# Fitting a minibinder to the helices of EspC

The site on EspC, an excreted virulence factor from Nocardia, posed a mixed chemical problem. A long strip of hydrophobic side chains and glycines ran along its helices, interspersed with arginines, acidic groups and polar loop backbone. A binder had to cover the greasy surface without leaving those polar groups buried and unpaired.

Target sequence: MSELEVDTEALRKAAGKGADISDAVDSRESRFVEILSRLWSPAVSGSDQYRQDFEHGIGGQPGFRVGSEAVKEGMGVQKQYTSDVSQAQRDFANQLEVAEEASRRSFE

The starting binder had 78 residues and laid two helices along the site: MSLRRMIRALERMKELLEEFLEDVLEDARKNKGKPSNRSYYEKIIKGLKIIIKPVERLKERLEEDERKRDRDRDRDDE

Co-folded model of the target and the binder:
């Protein structure tokens, strides 16, 4: 066997860790959404002016919407990235196993 | 909903968001040696720091309204 042999077991283990991270991001996203649902009630119970200032900001200060959109976007990118990498690692491990099996058969 | 109840709800929301931020910061520290993960942690952390500000600002405005109410109520009792 060559020194350049790819360890498919290590690839699958790395893919499993990536999937676990993606699941953890999902759990954090759900917790963030729950926190937002609790916050929304006080904001909408206030005056229209307080609600507008809260959501959109005042005097050059950022509002809640800009920040909450940034958080959601970041978690979405993280979730998609870790899921894509995990799937690519599994696909690569599968391709190597197919090639290894085909090579084994050609020598038999 | 009374001003006091709204103020308490906003303080609780601030606490939950700060706990969430601490969890994300700890996760980012655990993954510091993985450069591919760093940019979206920074984006999430920055966003969380941004949203805590309007929560505190709204709470402070309601606290000022409560103080004005209490002063007006005290004056009316004379």
């Amino acid at each position: 066997m060559s020194e350049l042999e790819v360890d498919t077991e290590a690839l699958r283990k790395a893919a499993g860790k990536g999937a676990d991270i993606s699941d953890a991001v999902d759990s954090r996203e759900s917790r963030f959404v729950e926190i937002l649902s609790r916050l929304w009630s006080p904001a909408v119970s206030g005056s229209d002016q307080y609600r507008q200032d809260f959501e959109h900001g005042i005097g050059g200060q950022p509002g809640f919407r800009v920040g909450s959109e940034a958080v959601k976007e970041g978690m979405g990118v993280q979730k998609q990235y870790t899921s894509d990498v995990s799937q690519a690692q599994r696909d690569f491990a599968n391709q190597l196993e197919v090639a290894e099996e085909a090579s084994r058969r050609s020598f038999e | 909903m009374s001003l006091r109840r709204m103020i308490r709800a906003l303080e609780r929301m601030k606490e939950l968001l700060e706990e969430f931020l601490e969890d994300v910061l700890e996760d980012a520290r655990k993954n510091k040696g993985k450069p591919s993960n760093r940019s979206y942690y920074e984006k999430i952390i920055k966003g969380l720091k941004i949203i805590i500000k309007p929560v505190e600002r709204l709470k402070e405005r309601l606290e000022e309204d409560e103080r004005k109410r209490d002063r007006d109520r005290d004056r009316d009792d004379e």

Every structure and every effect on binding described here came from calculation rather than experiment. Each round made one mutation in the baseline, the best binder so far, and only improvements were carried forward.

## Round 1: L16I

L16I, in the binder's first helix, was predicted to impair binding and was dropped. Both side chains rested against target I35, so the contacts did not explain the loss. Isoleucine branches next to the backbone, which may have suited this helical position less well.

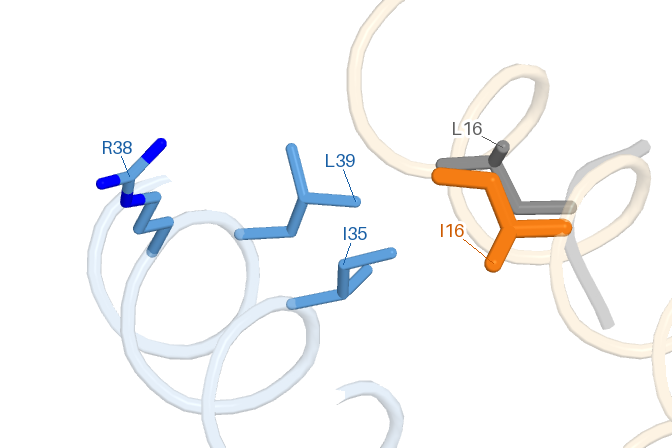
L16I beside target I35, R38 and L39, with the old side chain in gray, the new one in orange and target residues in blue. Here and below, any dashes link polar atoms that lie close in one sampled model; a bond that most other predictions lack is treated as absent in the text.

## Round 2: I50Q

I50Q, in the second helix, was predicted to be harmless but brought no gain. Isoleucine had covered target P62 and G67, whereas glutamine only grazed G63, V66 and G67. Close hydrophobic contact seemed dispensable here.

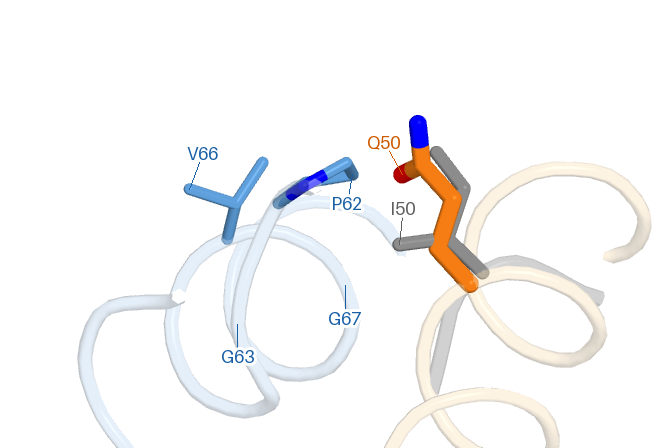
I50Q with target P62, G63, V66 and G67.

## Round 3: K43Q

With K43Q, in the second helix, the modelled interface improved, and this became the baseline. Lysine had touched target G74; glutamine kept that contact, reached A70 and hydrogen-bonded to E73. Binder Y40 also met target V77, although binder S36 and R57 lost hydrogen bonds. A shorter, neutral side chain may have settled better against the target helix.

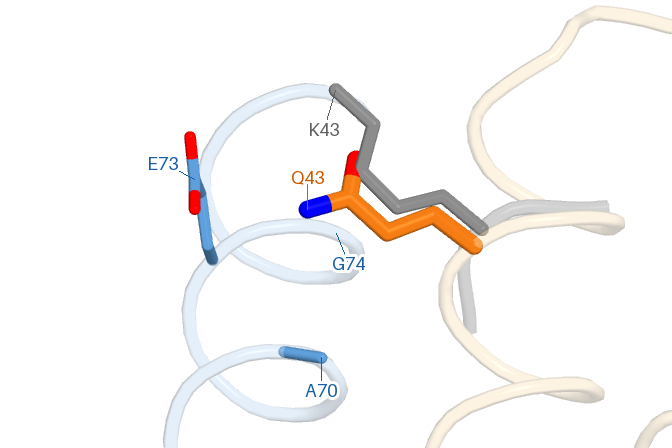
K43Q with target A70, E73 and G74.

## Round 4: M6Q

M6Q, early in the first helix, was predicted to strengthen binding and joined the baseline. Methionine had found no lasting partner, but glutamine hydrogen-bonded to the backbone of target A43. Binder A9 and R12 also came against target A43 and L39, respectively, suggesting that the amide tethered this end of the helix.

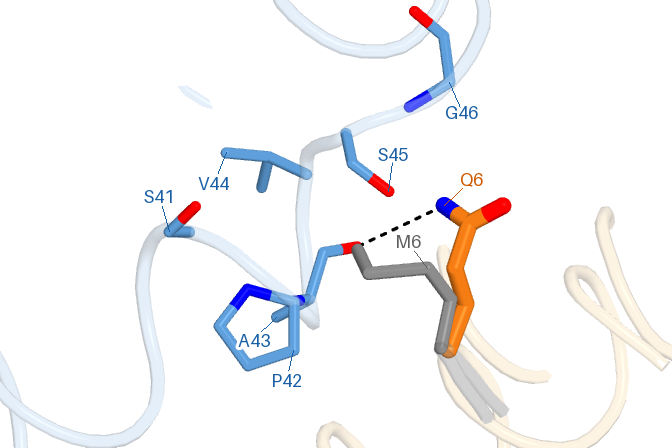
M6Q beside the target stretch from S41 to G46.

## Round 5: I51M

I51M, in the second helix, left predicted binding about the same, so isoleucine stayed. Methionine occupied the same patch of target F32, F64, G67 and S68, which apparently accepted either hydrophobic shape.

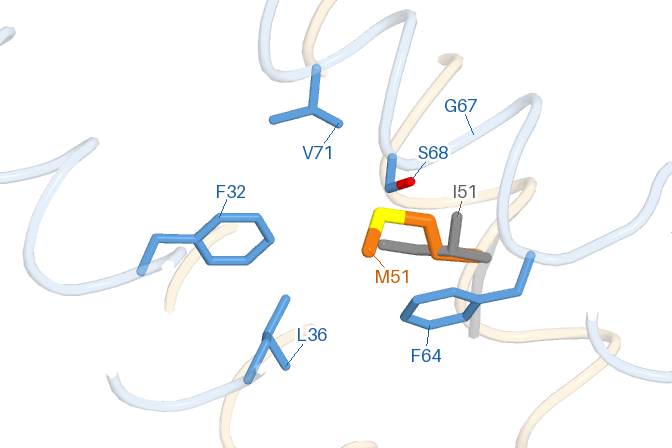
I51M among target F32, F64, G67 and S68.

## Round 6: D23E

The modelled interaction was essentially unchanged by D23E in the first helix. Aspartate had formed a salt bridge with target R31, and the longer glutamate reached R28 as well. The cost of ordering a more flexible side chain may have offset the added pairing.

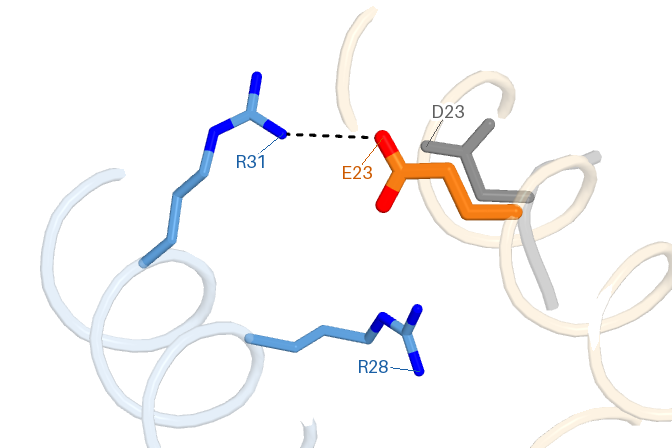
D23E with target R28 and R31.

## Round 7: V55W

V55W, in the second helix, was predicted to weaken binding greatly and was rejected. Valine had nestled against target F54 and F64, while tryptophan only brushed L39 and F54. Binder Q6 lost its backbone hydrogen bond, and the A9 and R12 contacts gained with it disappeared. The indole was probably too bulky, displacing the neighbouring binder helix.

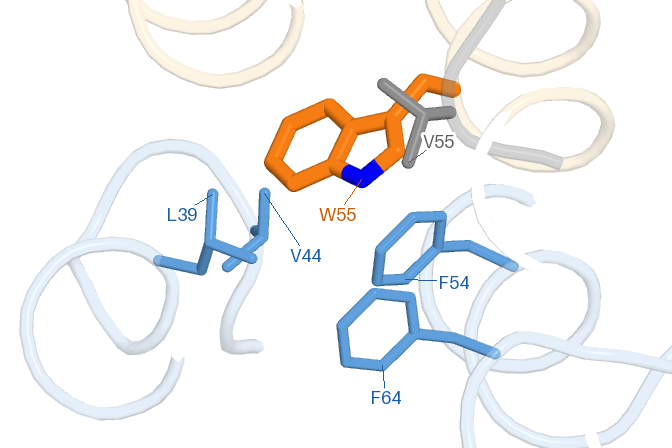
V55W with target L39, V44, F54 and F64.

## Round 8: Y40L

Y40L, in the second helix, was predicted to be neutral and was not kept. Leucine retained tyrosine's contacts with target V77 and Q78 but not G74, so the aromatic ring appeared optional. Binder Q43 lost its hydrogen bond to target E73, while binder L48 regained contact with target F32.

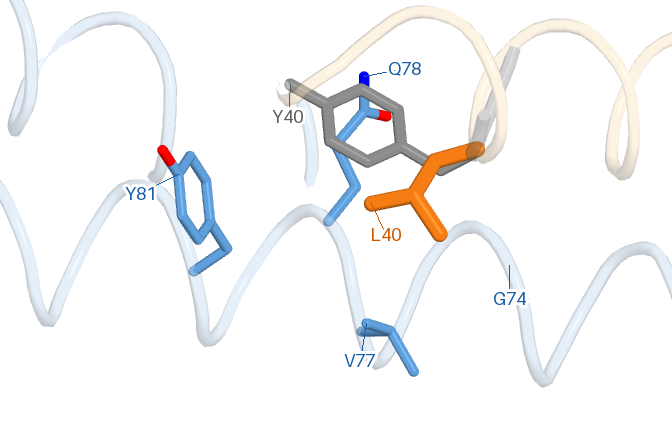
Y40L with target G74, V77, Q78 and Y81.

## Round 9: Q6L

The modelled interface deteriorated sharply with Q6L in the first helix, and glutamine stayed. Leucine's side chain could not hydrogen-bond to target A43 and merely skimmed V44. Binder A9 lost contact with target P42 and A43, and binder L10 with A43, as though a tether had been released.

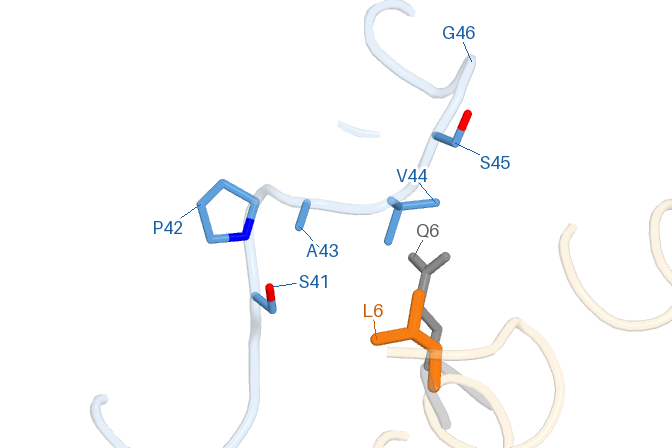
Q6L beside target P42, A43, V44 and S45.

## Round 10: R12N

R12N, in the first helix, made no appreciable difference to predicted binding. Arginine had leaned on target L39, which asparagine scarcely reached. Removing a positive charge near target R38 may have compensated, as may a new contact between binder M1 and target P42.

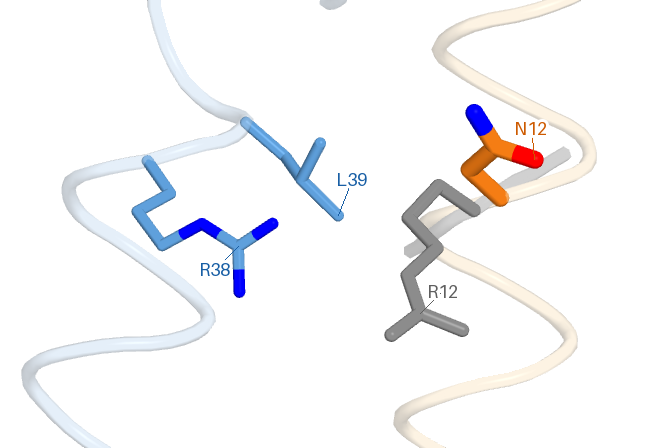
R12N with target R38 and L39.

## Round 11: L58F

L58F, in the second helix, was predicted to be harmless, with no advantage over the baseline. Phenylalanine kept leucine's contacts with target Y50 and F54 and added D53, while binder Q6 gained a hydrogen bond to the target S45 backbone. There seemed to be room for a ring, but little reward.

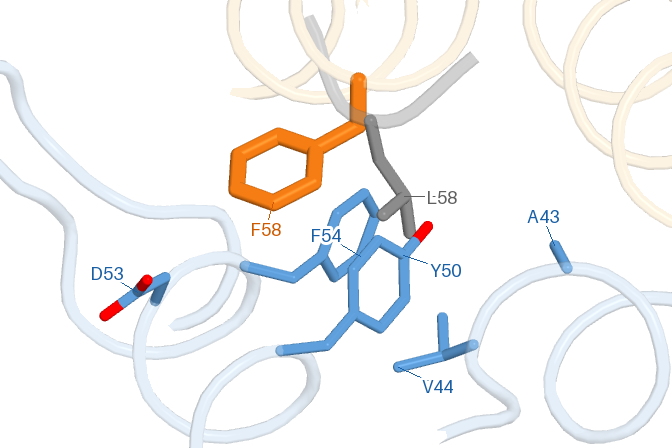
L58F with target Y50, D53 and F54.

## Round 12: F20I

The modelled interaction got stronger with F20I in the first helix, and it was carried forward. Phenylalanine had contacted target R28, F32 and M75; isoleucine exchanged M75 for R31. Binder L17, V24 and N31 gained contacts with target I35, R28 and I21, respectively, although binder Y41 and Q43 lost hydrogen bonds to target Q78 and E73. The smaller side chain plausibly let the first helix lie closer.

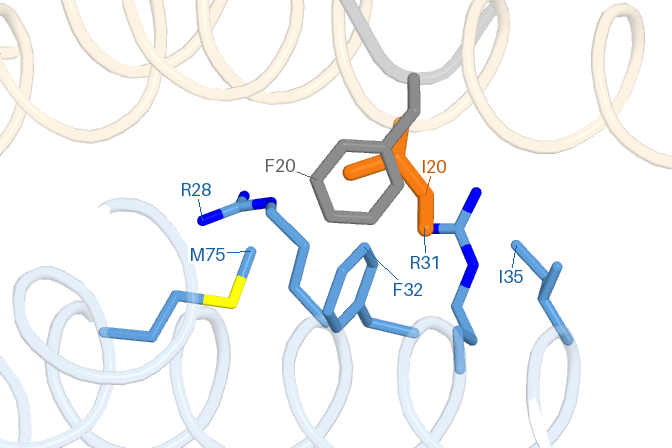
F20I with target R28, R31, F32, I35 and M75.

## Round 13: P54N

Predicted binding held steady with P54N in the second helix, so proline remained. Asparagine kept the contacts with target F54 and G63, gave up F64 and hydrogen-bonded to the P62 backbone. Gains and losses elsewhere along the interface may likewise have cancelled.

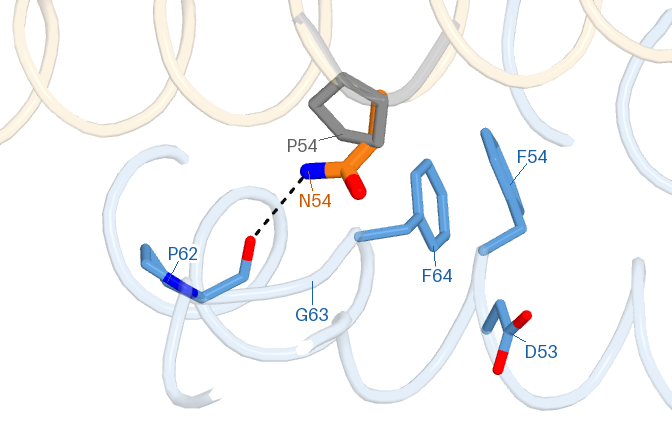
P54N with target F54, P62, G63 and F64.

## Round 14: E19D

E19D, in the first helix, was predicted to be neutral. Both acids made only glancing contact with target R31, so shortening the side chain presumably sacrificed little.

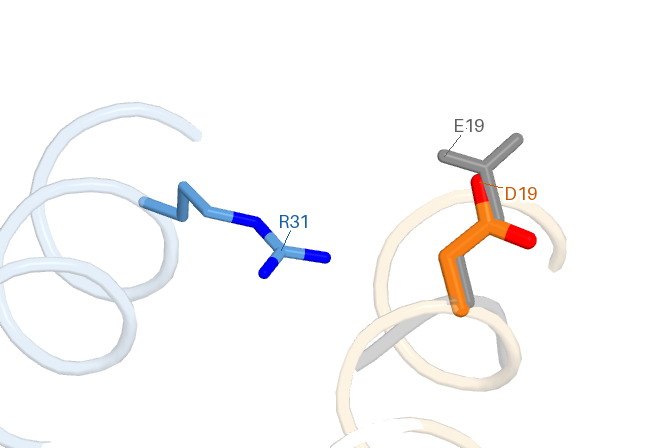
E19D beside target R31.

## Round 15: M1L

M1L, at the binder's N-terminus, left the modelled interface no better or worse. Neither side chain engaged the target consistently from this position outside the helix.

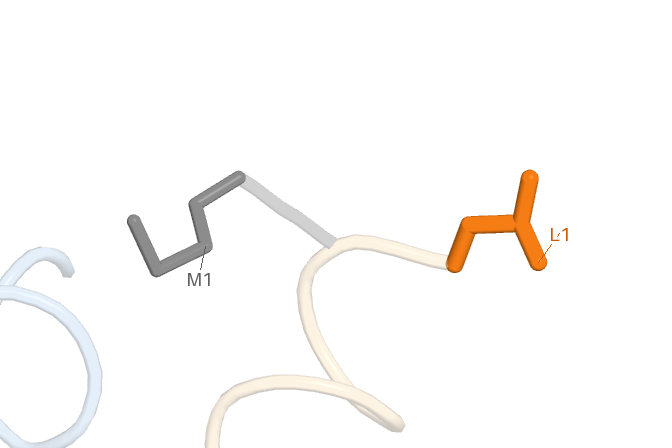
M1L with the old binder laid onto the new pose and no target residue near enough to draw.

## Round 16: Q43M

Q43M, in the second helix, was predicted to be harmless but was not adopted. In this baseline, glutamine touched target A70 and hydrogen-bonded to its backbone; methionine lay against A70 and G74 without that bond. The earlier gain over lysine therefore probably reflected losing the charge or reaching A70 more than any particular hydrogen bond.

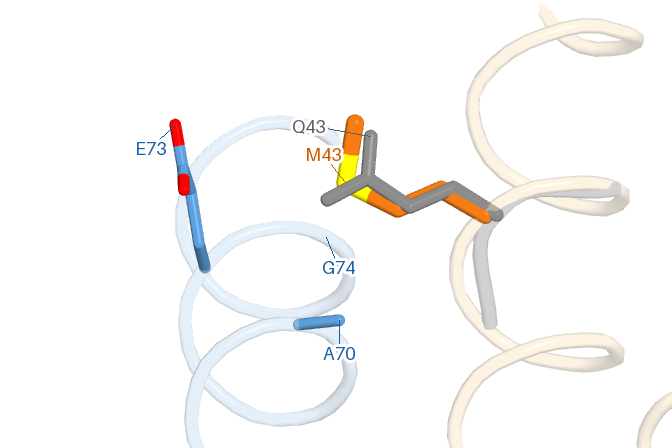
Q43M with target A70, E73 and G74.

## Round 17: Q6F

Q6F, in the first helix, was predicted to be very harmful and was discarded. The ring found target L39 and V44, but the hydrogen bond to A43 vanished, and binder A9 and L10 again lost their hold around target P42 and A43. Hydrophobic contact was apparently no substitute for the amide.

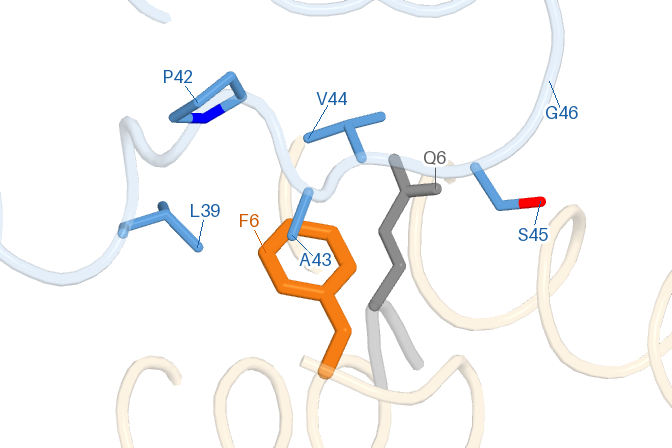
Q6F with target L39, P42, A43 and V44.

## Round 18: L16V

With L16V in the first helix, the modelled interaction got weaker, and leucine was retained. Valine still touched target I35, though distant binder K34 lost contact with target I21. Valine and isoleucine are both β-branched, suggesting that leucine's shape or greater helix propensity mattered.

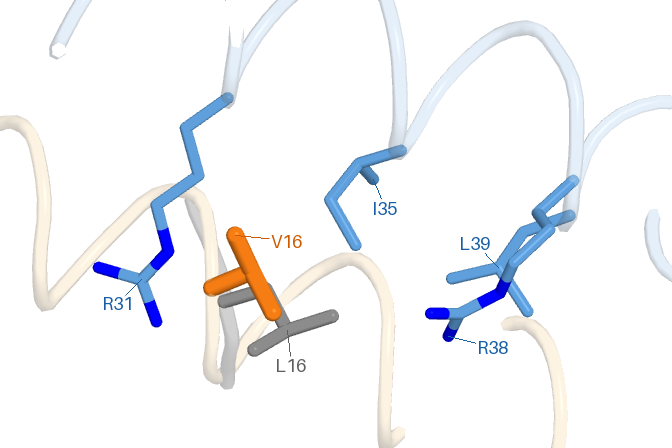
L16V with target R31, I35, R38 and L39.

## M6Q, F20I and K43Q together

The best design carried these three mutations and was predicted to bind far more strongly than the starting binder.

Final sequence: MSLRRQIRALERMKELLEEILEDVLEDARKNKGKPSNRSYYEQIIKGLKIIIKPVERLKERLEEDERKRDRDRDRDDE

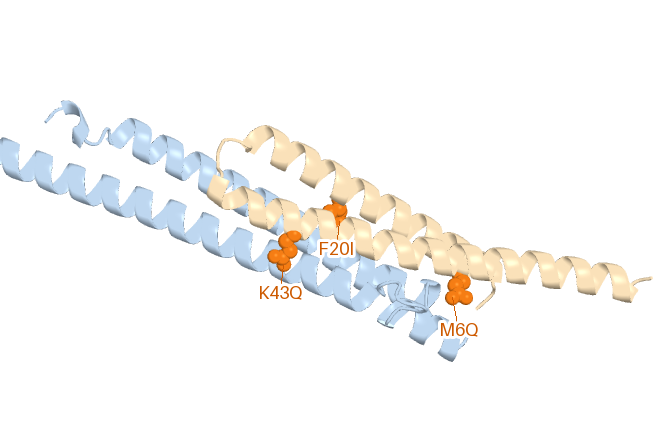
The final complex, with the target in pale blue, the binder in pale orange and the M6Q, F20I and K43Q side chains as orange spheres.

## What this target wants from a binder

Along the binder's first helix, the predictions favored glutamine at position 6 to pair with the target A43 backbone, leucine at 16 against target I35, and isoleucine over phenylalanine at 20 beside target F32. Binder D23 and D27 paired with target R31 and R28, although removing those charges was never tested.

Along the second helix, they favored a neutral side chain at 43 near target A70 and compact valine at 55 against target F54 and F64. Hydrophobic residues at binder positions 51 and 58 covered the target's aromatics and tolerated changes of shape, while 40, 50 and 54 also accepted the substitutions tried.

The choices to avoid, by these predictions, were hydrophobic replacements at binder position 6, tryptophan's bulk at 55 and, less severely, β-branching at 16.